Researcher: The target is the inducible methylated-DNA--protein-cysteine methyltransferase from Finegoldia: MRDIYKSKIGNILIESDGENITKCEFTDFFVEQGNDEIIEQCKRYLDDYFSGKITGQFDNILIDKSDYTTKILKLVCEIPYGMTATYTDIKEKYEEIFNVKTSARAVGRAIGSNDLMILVPCHRVIGKNNTLTGYKFGIEKKKYLLDLEKNNNLL

The starting antibody Fv, numbered sequentially along each chain, is: VH: EVQLVQSGAEVKKPGSSVKVSCKASGGFFSKHVISWVRQAPGQGLEWMGGIYPILRYINYAQKFQGRVTITADESTSTAYMELSSLRSEDTAVYYCARNSLGSPSSYTASWGQGTLVTVSS VL: NFMLTQPHSVSESPGKTVTISCTRSSGNINVNYVYWYQQRPGSAPTTVIYRDDKRPSGVPDRFSGSIDSSSNSASLTISGLKTEDEADYYCQSAQDQNNQKVFGGGTKLTVL

A model of the two together, with the target as the first chain:
């Protein structure tokens, strides 16, 4: 099932397999709209998020990636609302848990492959010294999401 | 600095089970790996397994697979290691350990005081 | 699975330098980090080197770790030996595929 969520910063394609959200990403394309219960739950979550409510993790997601990428994206999910981490922070946490060497570049590639934007909060991963170093859908959208969270994390 | 405080010494019969606790002081319990290591008398260190509580990543040493169960209780900041079907060769001091990476120039490692488990027939 | 082989014992005089080796039997030493632990008699271990060559806060800079890819080994070097350095030393690494962690057999350091 597929549907479009209209946000202030663009249309978001939502895909579901009937049990989990499998895609959540900005799109310029028109898609034939469908509906199921998980898509409706995701839309309510996005309503809360874009309204400035402090949101937690959306539970019904499927990360269909390599074992490495899935582990990296699950660590990204640990970054709280309104907070950030660097690519090196994620690298070091991965290495602590699995005792396997990786690199900030490999971590960056894994994060860049995320199909579940906002639900897996890759926009919260930033470069050294708080630099915005990339986002699959453009730095402007990344800055918007970070500013939204910062403004609502203050109280 | 995190302190790890383990449960007291135990004397067990062969074929029974033991459950050792490891209570962490300080915050952020669920976002750190807790490892279990044992040391038989006069012997070296032996890794038993570990847990990353928030994601429930649990890894057991192959030698202990099927006999060891590692759990964590986030509400009490306590990790547990249970070893079943005890044998005399399971007599050892059992340690928990926690590694902590801070931003970006700090690293701390804490070891519990150890728990002596004696298995005697 | 693999083994980490350490010398059973080493000794050296105060003020001198000692190196303890840790040789990996299979797989590449560089793929996984090596850790070093110190254990004094009757005490729990403490970490003296993490991630090949880094020192936790409070560990003197006379402790250093290194990796030698050509011999598939790690080394702990202690310079300016002090009598309080007399302890057992263990290396540790992991196997990539199943994240199995392995300790070396341990090395008894005697400071004479």
């Amino acid at each position: 099932m597929r549907d479009i969520y209209k946000s202030k910063i663009g249309n978001i394609l939502i895909e579901s397999d009937g049990e989990n959200i499998t895609k959540c990403e900005f799109t310029d394309f028109f898609v034939e709209q469908g509906n199921d219960e998980i898509i409706e739950q995701c839309k309510r979550y996005l309503d809360d998020y874009f309204s400035g409510k402090i949101t937690g993790q959306f539970d019904n997601i499927l990360i269909d990636k390599s074992d490495y990428t899935t582990k990296i994206l699950k660590l990204v999910c640990e970054i709280p609302y309104g907070m950030t981490a660097t690519y090196t922070d994620i690298k070091e946490k991965y290495e602590e848990i699995f005792n396997v060497k990786t690199s900030a570049r490999a971590v960056g590639r894994a994060i860049g492959s995320n199909d579940l934007m906002i639900l897996v909060p890759c926009h919260r991963v930033i470069g050294k010294n708080n630099t915005l170093t990339g986002y699959k859908f453009g730095i402007e959208k990344k800055k918007y999401l970070l500013d939204l969270e910062k403004n609502n994390n203050l109280l | 600095e995190v302190q790890l405080v383990q449960s007291g010494a135990e004397v067990k019969k062969p074929g029974s089970s033991v459950k050792v606790s490891c209570k962490a002081s300080g915050g952020f319990f669920s976002k750190h790996v807790i490892s279990w290591v044992r040391q038989a008398p006069g012997q070296g260190l032996e890794w038993m397994g570990g847990i990353y509580p928030i994601l429930r990543y649990i890894n057991y040493a192959q030698k202990f697979q099927g006999r060891v169960t590692i759990t964590a209780d986030e509400s009490t900041s306590t990790a547990y290691m249970e070893l079943s079907s005890l044998r005399s060769e399971d007599t050892a001091v059992y340690y928990c350990a926690r590694n902590s990476l801070g931003s970006p120039s700090s690293y701390t490692a804490s070891w519990g005081q150890g728990t002596l488990v004696t298995v005697s027939s | 699975n693999f083994m980490l082989t350490q010398p059973h014992s080493v000794s050296e005089s105060p003020g001198k330098t000692v190196t303890i080796s840790c040789t990996r039997s299979s797989g590449n030493i560089n793929v996984n980090y090596v850790y070093w632990y110190q254990q004094r008699p009757g005490s729990a271990p403490t970490t003296v080197i993490y991630r090949d060559d880094k020192r936790p806060s409070g560990v003197p800079d006379r402790f250093s770790g290194s990796i030698d890819s050509s011999s598939n080994s790690a080394s702990l070097t202690i310079s300016g030996l002090k009598t309080e350095d007399e302890a057992d030393y263990y290396c540790q690494s992991a196997q990539d595929q199943n994240n199995q962690k392995v300790f070396g057999g341990g090395t008894k350091l005697t400071v004479l």

Modeller: All structures and binding effects discussed here are inferred by computation, not observed in experiments.

Researcher: What does VL R51H, in CDR-L2, do in the first round?

Modeller: Predicted binding is weaker, so the starting design remains the incumbent. Although close to the like-charged target K91, the arginine forms a salt bridge with target E95 and hydrogen-bonds to the backbone of target E92. The variant has no reliable pose, but histidine, shorter and mostly neutral, probably cannot replace those interactions.

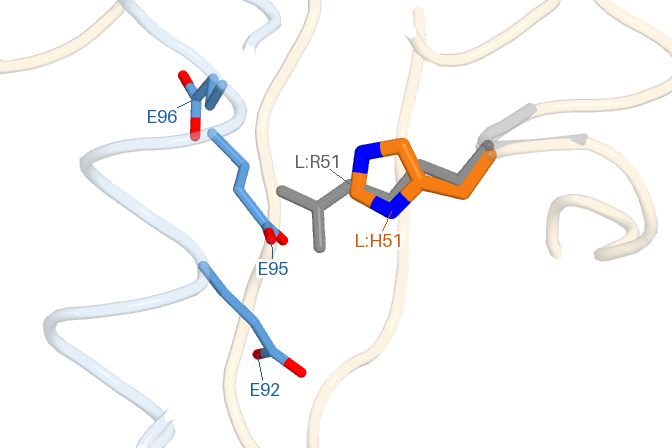
VL R51H is shown with target E92, E95 and E96, with the old side chain gray, the new one orange and target residues blue. Each close-up shows one of several predicted models, with close polar atoms joined by dashes; only those that persist from model to model count as bonds in the text.

Researcher: What about VL N99Y, in CDR-L3?

Modeller: It is predicted to be helpful, and the variant becomes the incumbent. The asparagine rests against target F98, while tyrosine also reaches target V100, suggesting that a broad ring suits this hydrophobic patch. Elsewhere, VL Y33 gains a backbone hydrogen bond to target N99, and VL D96 loses contact with target V100.

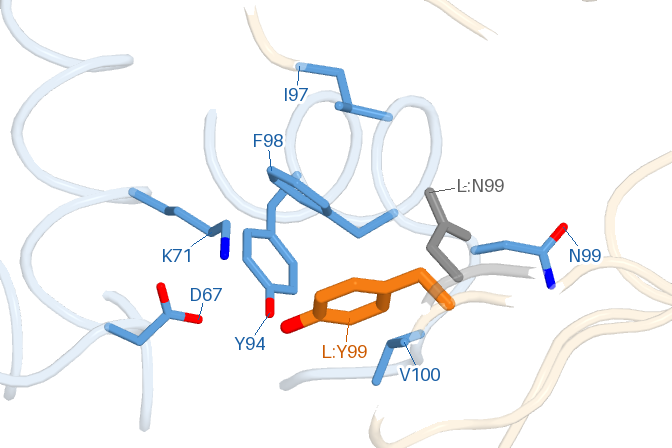
VL N99Y is shown with target residues including F98, N99 and V100.

Researcher: Suppose VH K31L, in CDR-H1, comes together with VL Y99K.

Modeller: That is expected to be a much weaker binder, and neither mutation is kept. VH K31 hydrogen-bonds to the backbone of target E78, which a leucine side chain cannot do, and uses its own backbone to bond with target K93. The VL mutation replaces the ring against target F98 and V100 with a flexible, charged chain. Either could hurt, but the pose is uncertain and their effects cannot be separated.

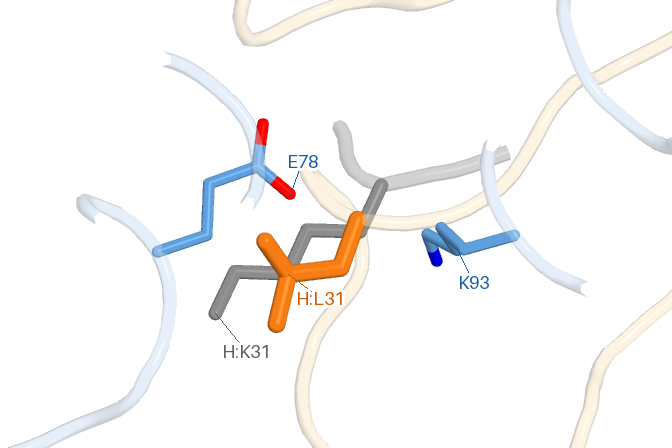
VH K31L is shown beside target E78 and K93.

Researcher: How does VL D52G, in CDR-L2, fare?

Modeller: Predicted binding is far weaker, and the incumbent stays. The aspartate forms a salt bridge with target K101. The variant cannot be placed with confidence, but losing that charge pair is a likely cause, and glycine may also loosen the loop.

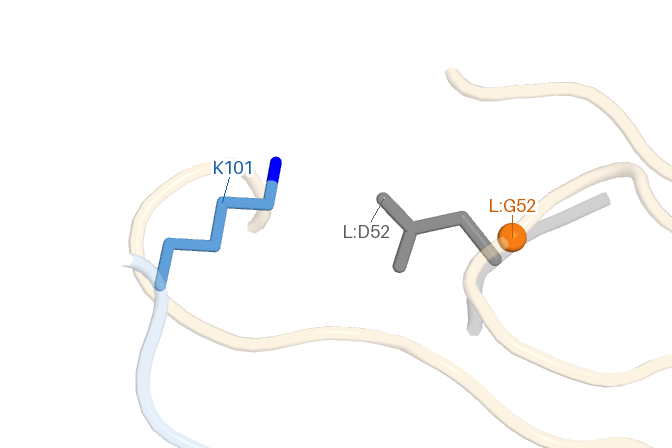
VL D52G is shown with target K101.

Researcher: What happens with VH I54K, in CDR-H2, plus VL Y33D, in CDR-L1?

Modeller: The pair is predicted to be very harmful and is dropped. In the incumbent, VH I54 leans on target E78. VL Y33 lies against target E95 and K101, hydrogen-bonds to that glutamate, and bonds through its backbone to target N99. Aspartate would remove the ring and bring negative charge near target E95. No dependable pose emerges, though, and neither mutation can be blamed alone.

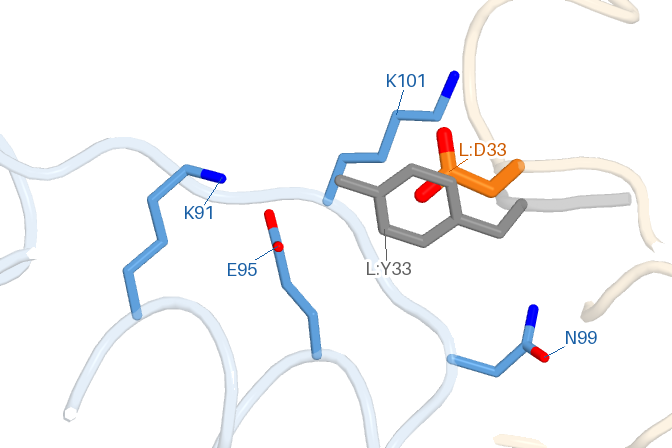
VL Y33D is laid onto the earlier design's pose, with target K91, E95, N99 and K101.

Researcher: And VH G102R, in CDR-H3, with VL V31R, in CDR-L1?

Modeller: Predicted binding is stronger, so both enter the incumbent. The contacts do not explain why. VH position 102 has no persistent target contact before or after, and VL position 31 keeps the same backbone-to-backbone hydrogen bond with target K101. The gain can only be assigned to the pair.

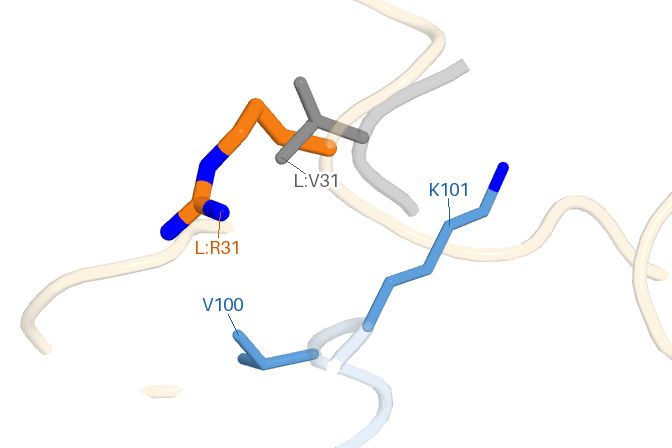
VL V31R is shown next to target V100 and K101.

Researcher: What does VL Y99L do?

Modeller: This variant is expected to be a weaker binder, so tyrosine stays. In the current incumbent, the tyrosine hydrogen-bonds to target D67 and sits against target K71, F98 and V100. Leucine retains only the contact with target F98. Hydrophobicity alone seems insufficient, with the ring's reach and its hydroxyl both plausible contributors.

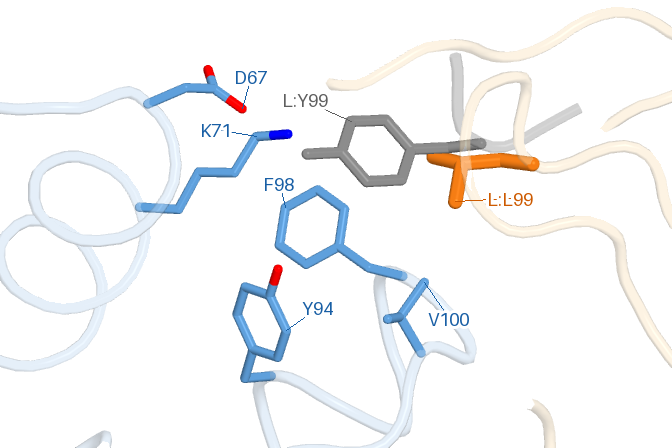
VL Y99L is shown among target D67, K71, Y94, F98 and V100.

Researcher: How about VL A94N, also in CDR-L3?

Modeller: It is predicted to be harmful and is not kept. Asparagine preserves alanine's contact with target N99 and adds a hydrogen bond to the backbone of target F98. VH H32 also gains a bond to target E96, while VH Y57 meets target K74 and VL Y35 meets target N99. However, VL N32 and Y33 lose their hydrogen bonds to target N99, and VH K31 loses its bond to the backbone of target E78. The larger side chain may shift the interface at a cost the new contacts do not repay.

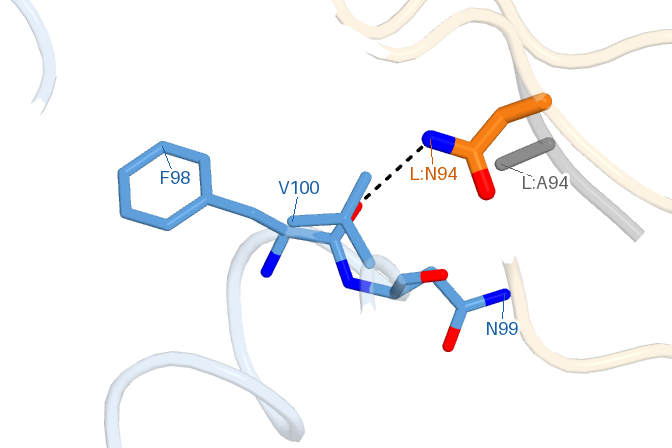
VL A94N is shown with target F98, N99 and V100.

Researcher: What is the prediction for VL Y33K on its own?

Modeller: Predicted binding is much weaker, leaving the incumbent in place. Lysine could in principle pair with target E95, but the variant has no trustworthy pose. It probably misses the flat surface that tyrosine presents to target E95 and K101.

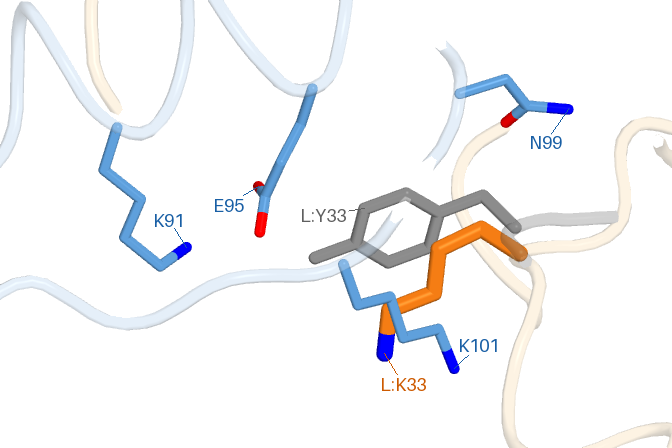
VL Y33K is laid onto the earlier design's pose, beside target K91, E95, N99 and K101.

Researcher: And VL Y33R?

Modeller: It too is expected to be a far weaker binder, with no convincing placement, and is discarded. Since aspartate, in a paired mutation, and both positive residues all fare badly, the sign of the charge is unlikely to be the issue. The site appears to favor tyrosine's neutral ring and its hydrogen bond to target E95.

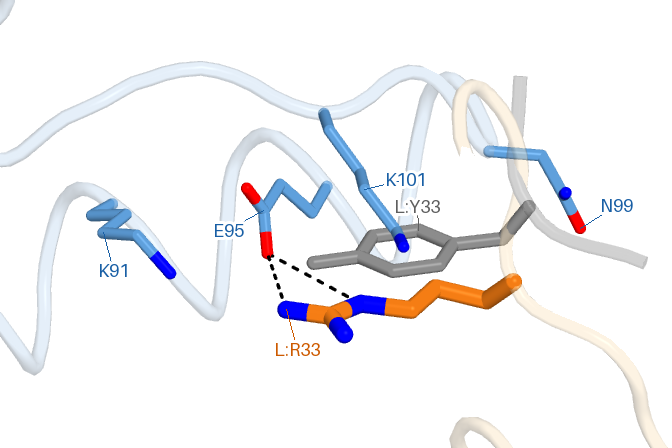
VL Y33R is shown with target K91, E95, N99 and K101.

Researcher: What comes of VH I54G?

Modeller: The mutation is predicted to be helpful and joins the incumbent. Isoleucine presses against target E78, whereas glycine only grazes it. VH K31 trades its hydrogen bond to that glutamate's backbone for a salt bridge with its side chain, and VH L55 gains contact with target L75. VL R51 stops packing against target E92. Removing bulk may let the neighboring VH residues settle more favorably.

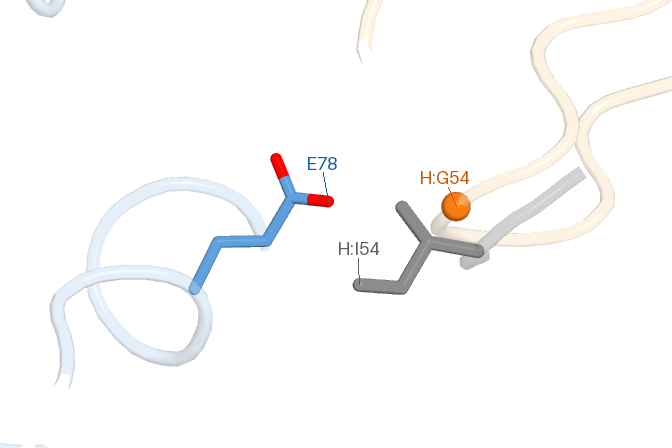
VH I54G is shown near target E78.

Researcher: What about VH S100N, in CDR-H3?

Modeller: It is predicted to be harmless but brings no clear gain, so the incumbent keeps serine. Neither residue engages the target consistently. VH L101 loses its contact with target E92, apparently at little cost.

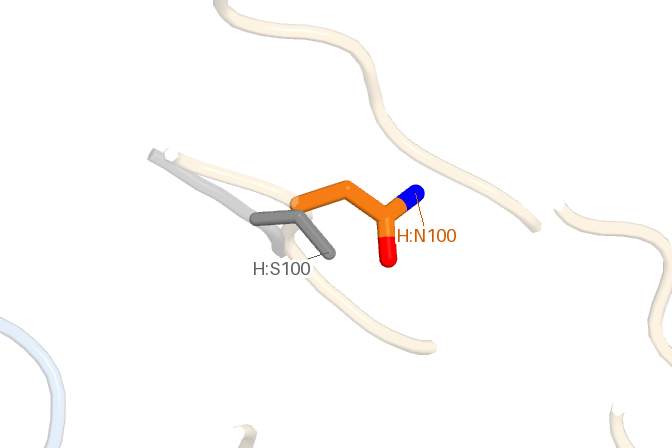
VH S100N is shown with no target residue close enough to be drawn.

Researcher: How does the round with VL D96S, in CDR-L3, turn out?

Modeller: This is expected to be a stronger binder and becomes the incumbent. By now the aspartate is back in contact with target V100, and serine touches the same residue, so the contacts offer no explanation. One possibility is that a small neutral side chain is easier to shield from water beside a valine.

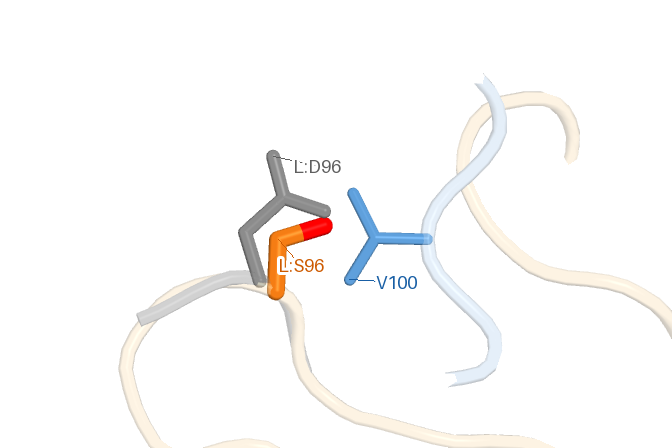
VL D96S is shown beside target V100.

Researcher: And VL R51D?

Modeller: Predicted binding is weaker, so arginine stays. Its salt bridge with target E95 and hydrogen bond to the backbone of target E92 disappear, and aspartate finds no lasting contact. Together with the histidine result, this suggests that the acidic patch prefers a long, positive side chain.

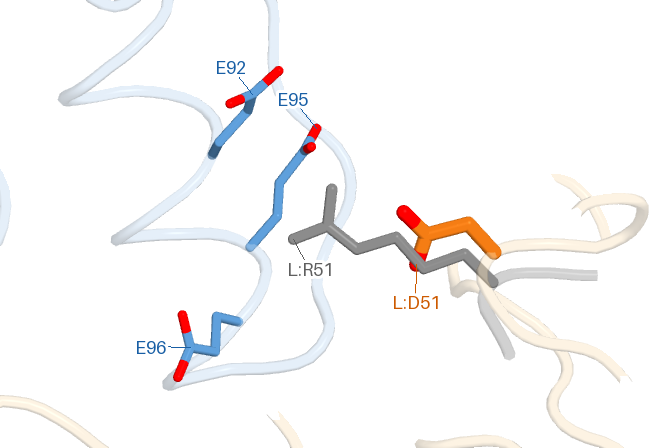
VL R51D is shown with target E92, E95 and E96.

Researcher: Which design is best overall?

Modeller: The one carrying VH I54G and G102R with VL V31R, D96S and N99Y. Its predicted binding is much stronger than the starting design's, and its interface is modelled with confidence. Its sequence is: VH: EVQLVQSGAEVKKPGSSVKVSCKASGGFFSKHVISWVRQAPGQGLEWMGGIYPGLRYINYAQKFQGRVTITADESTSTAYMELSSLRSEDTAVYYCARNSLRSPSSYTASWGQGTLVTVSS VL: NFMLTQPHSVSESPGKTVTISCTRSSGNINRNYVYWYQQRPGSAPTTVIYRDDKRPSGVPDRFSGSIDSSSNSASLTISGLKTEDEADYYCQSAQSQNYQKVFGGGTKLTVL

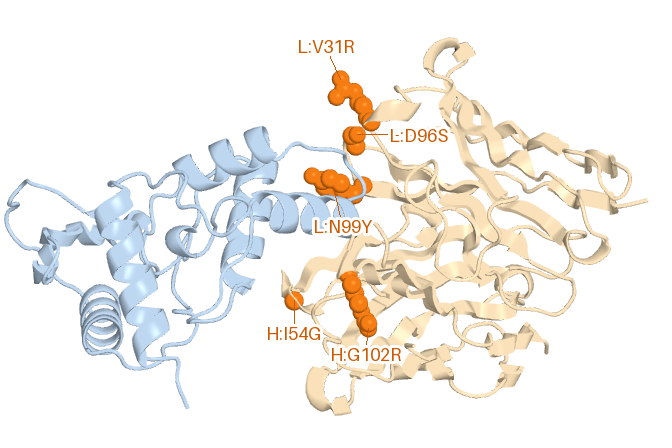
The final complex is shown with the target pale blue, the binder pale orange and side chains that differ from the start as orange spheres.

Researcher: What does this target want from a binder?

Modeller: The predictions favor tyrosines supported by complementary charges. VL Y33 lies against target E95 and K101, while VL R51 pairs with the former and VL D52 with the latter. VL Y99 covers target K71, F98 and V100 and hydrogen-bonds to target D67. Target E78 is held by VH K31 and Y52, and VH V33, L55 and Y57 add hydrophobic packing, though none of these VH positions is tested alone.

Small residues are favored at the other informative contact sites: glycine at VH 54, alanine at VL 94 and serine at VL 96. The arginines at VH 102 and VL 31 are supported only as a pair. The predictions argue against putting a charge at VL 33, replacing the ring at VL 99, breaking the CDR-L2 salt bridges, or gaining contacts at the expense of the hydrogen bonds to target N99.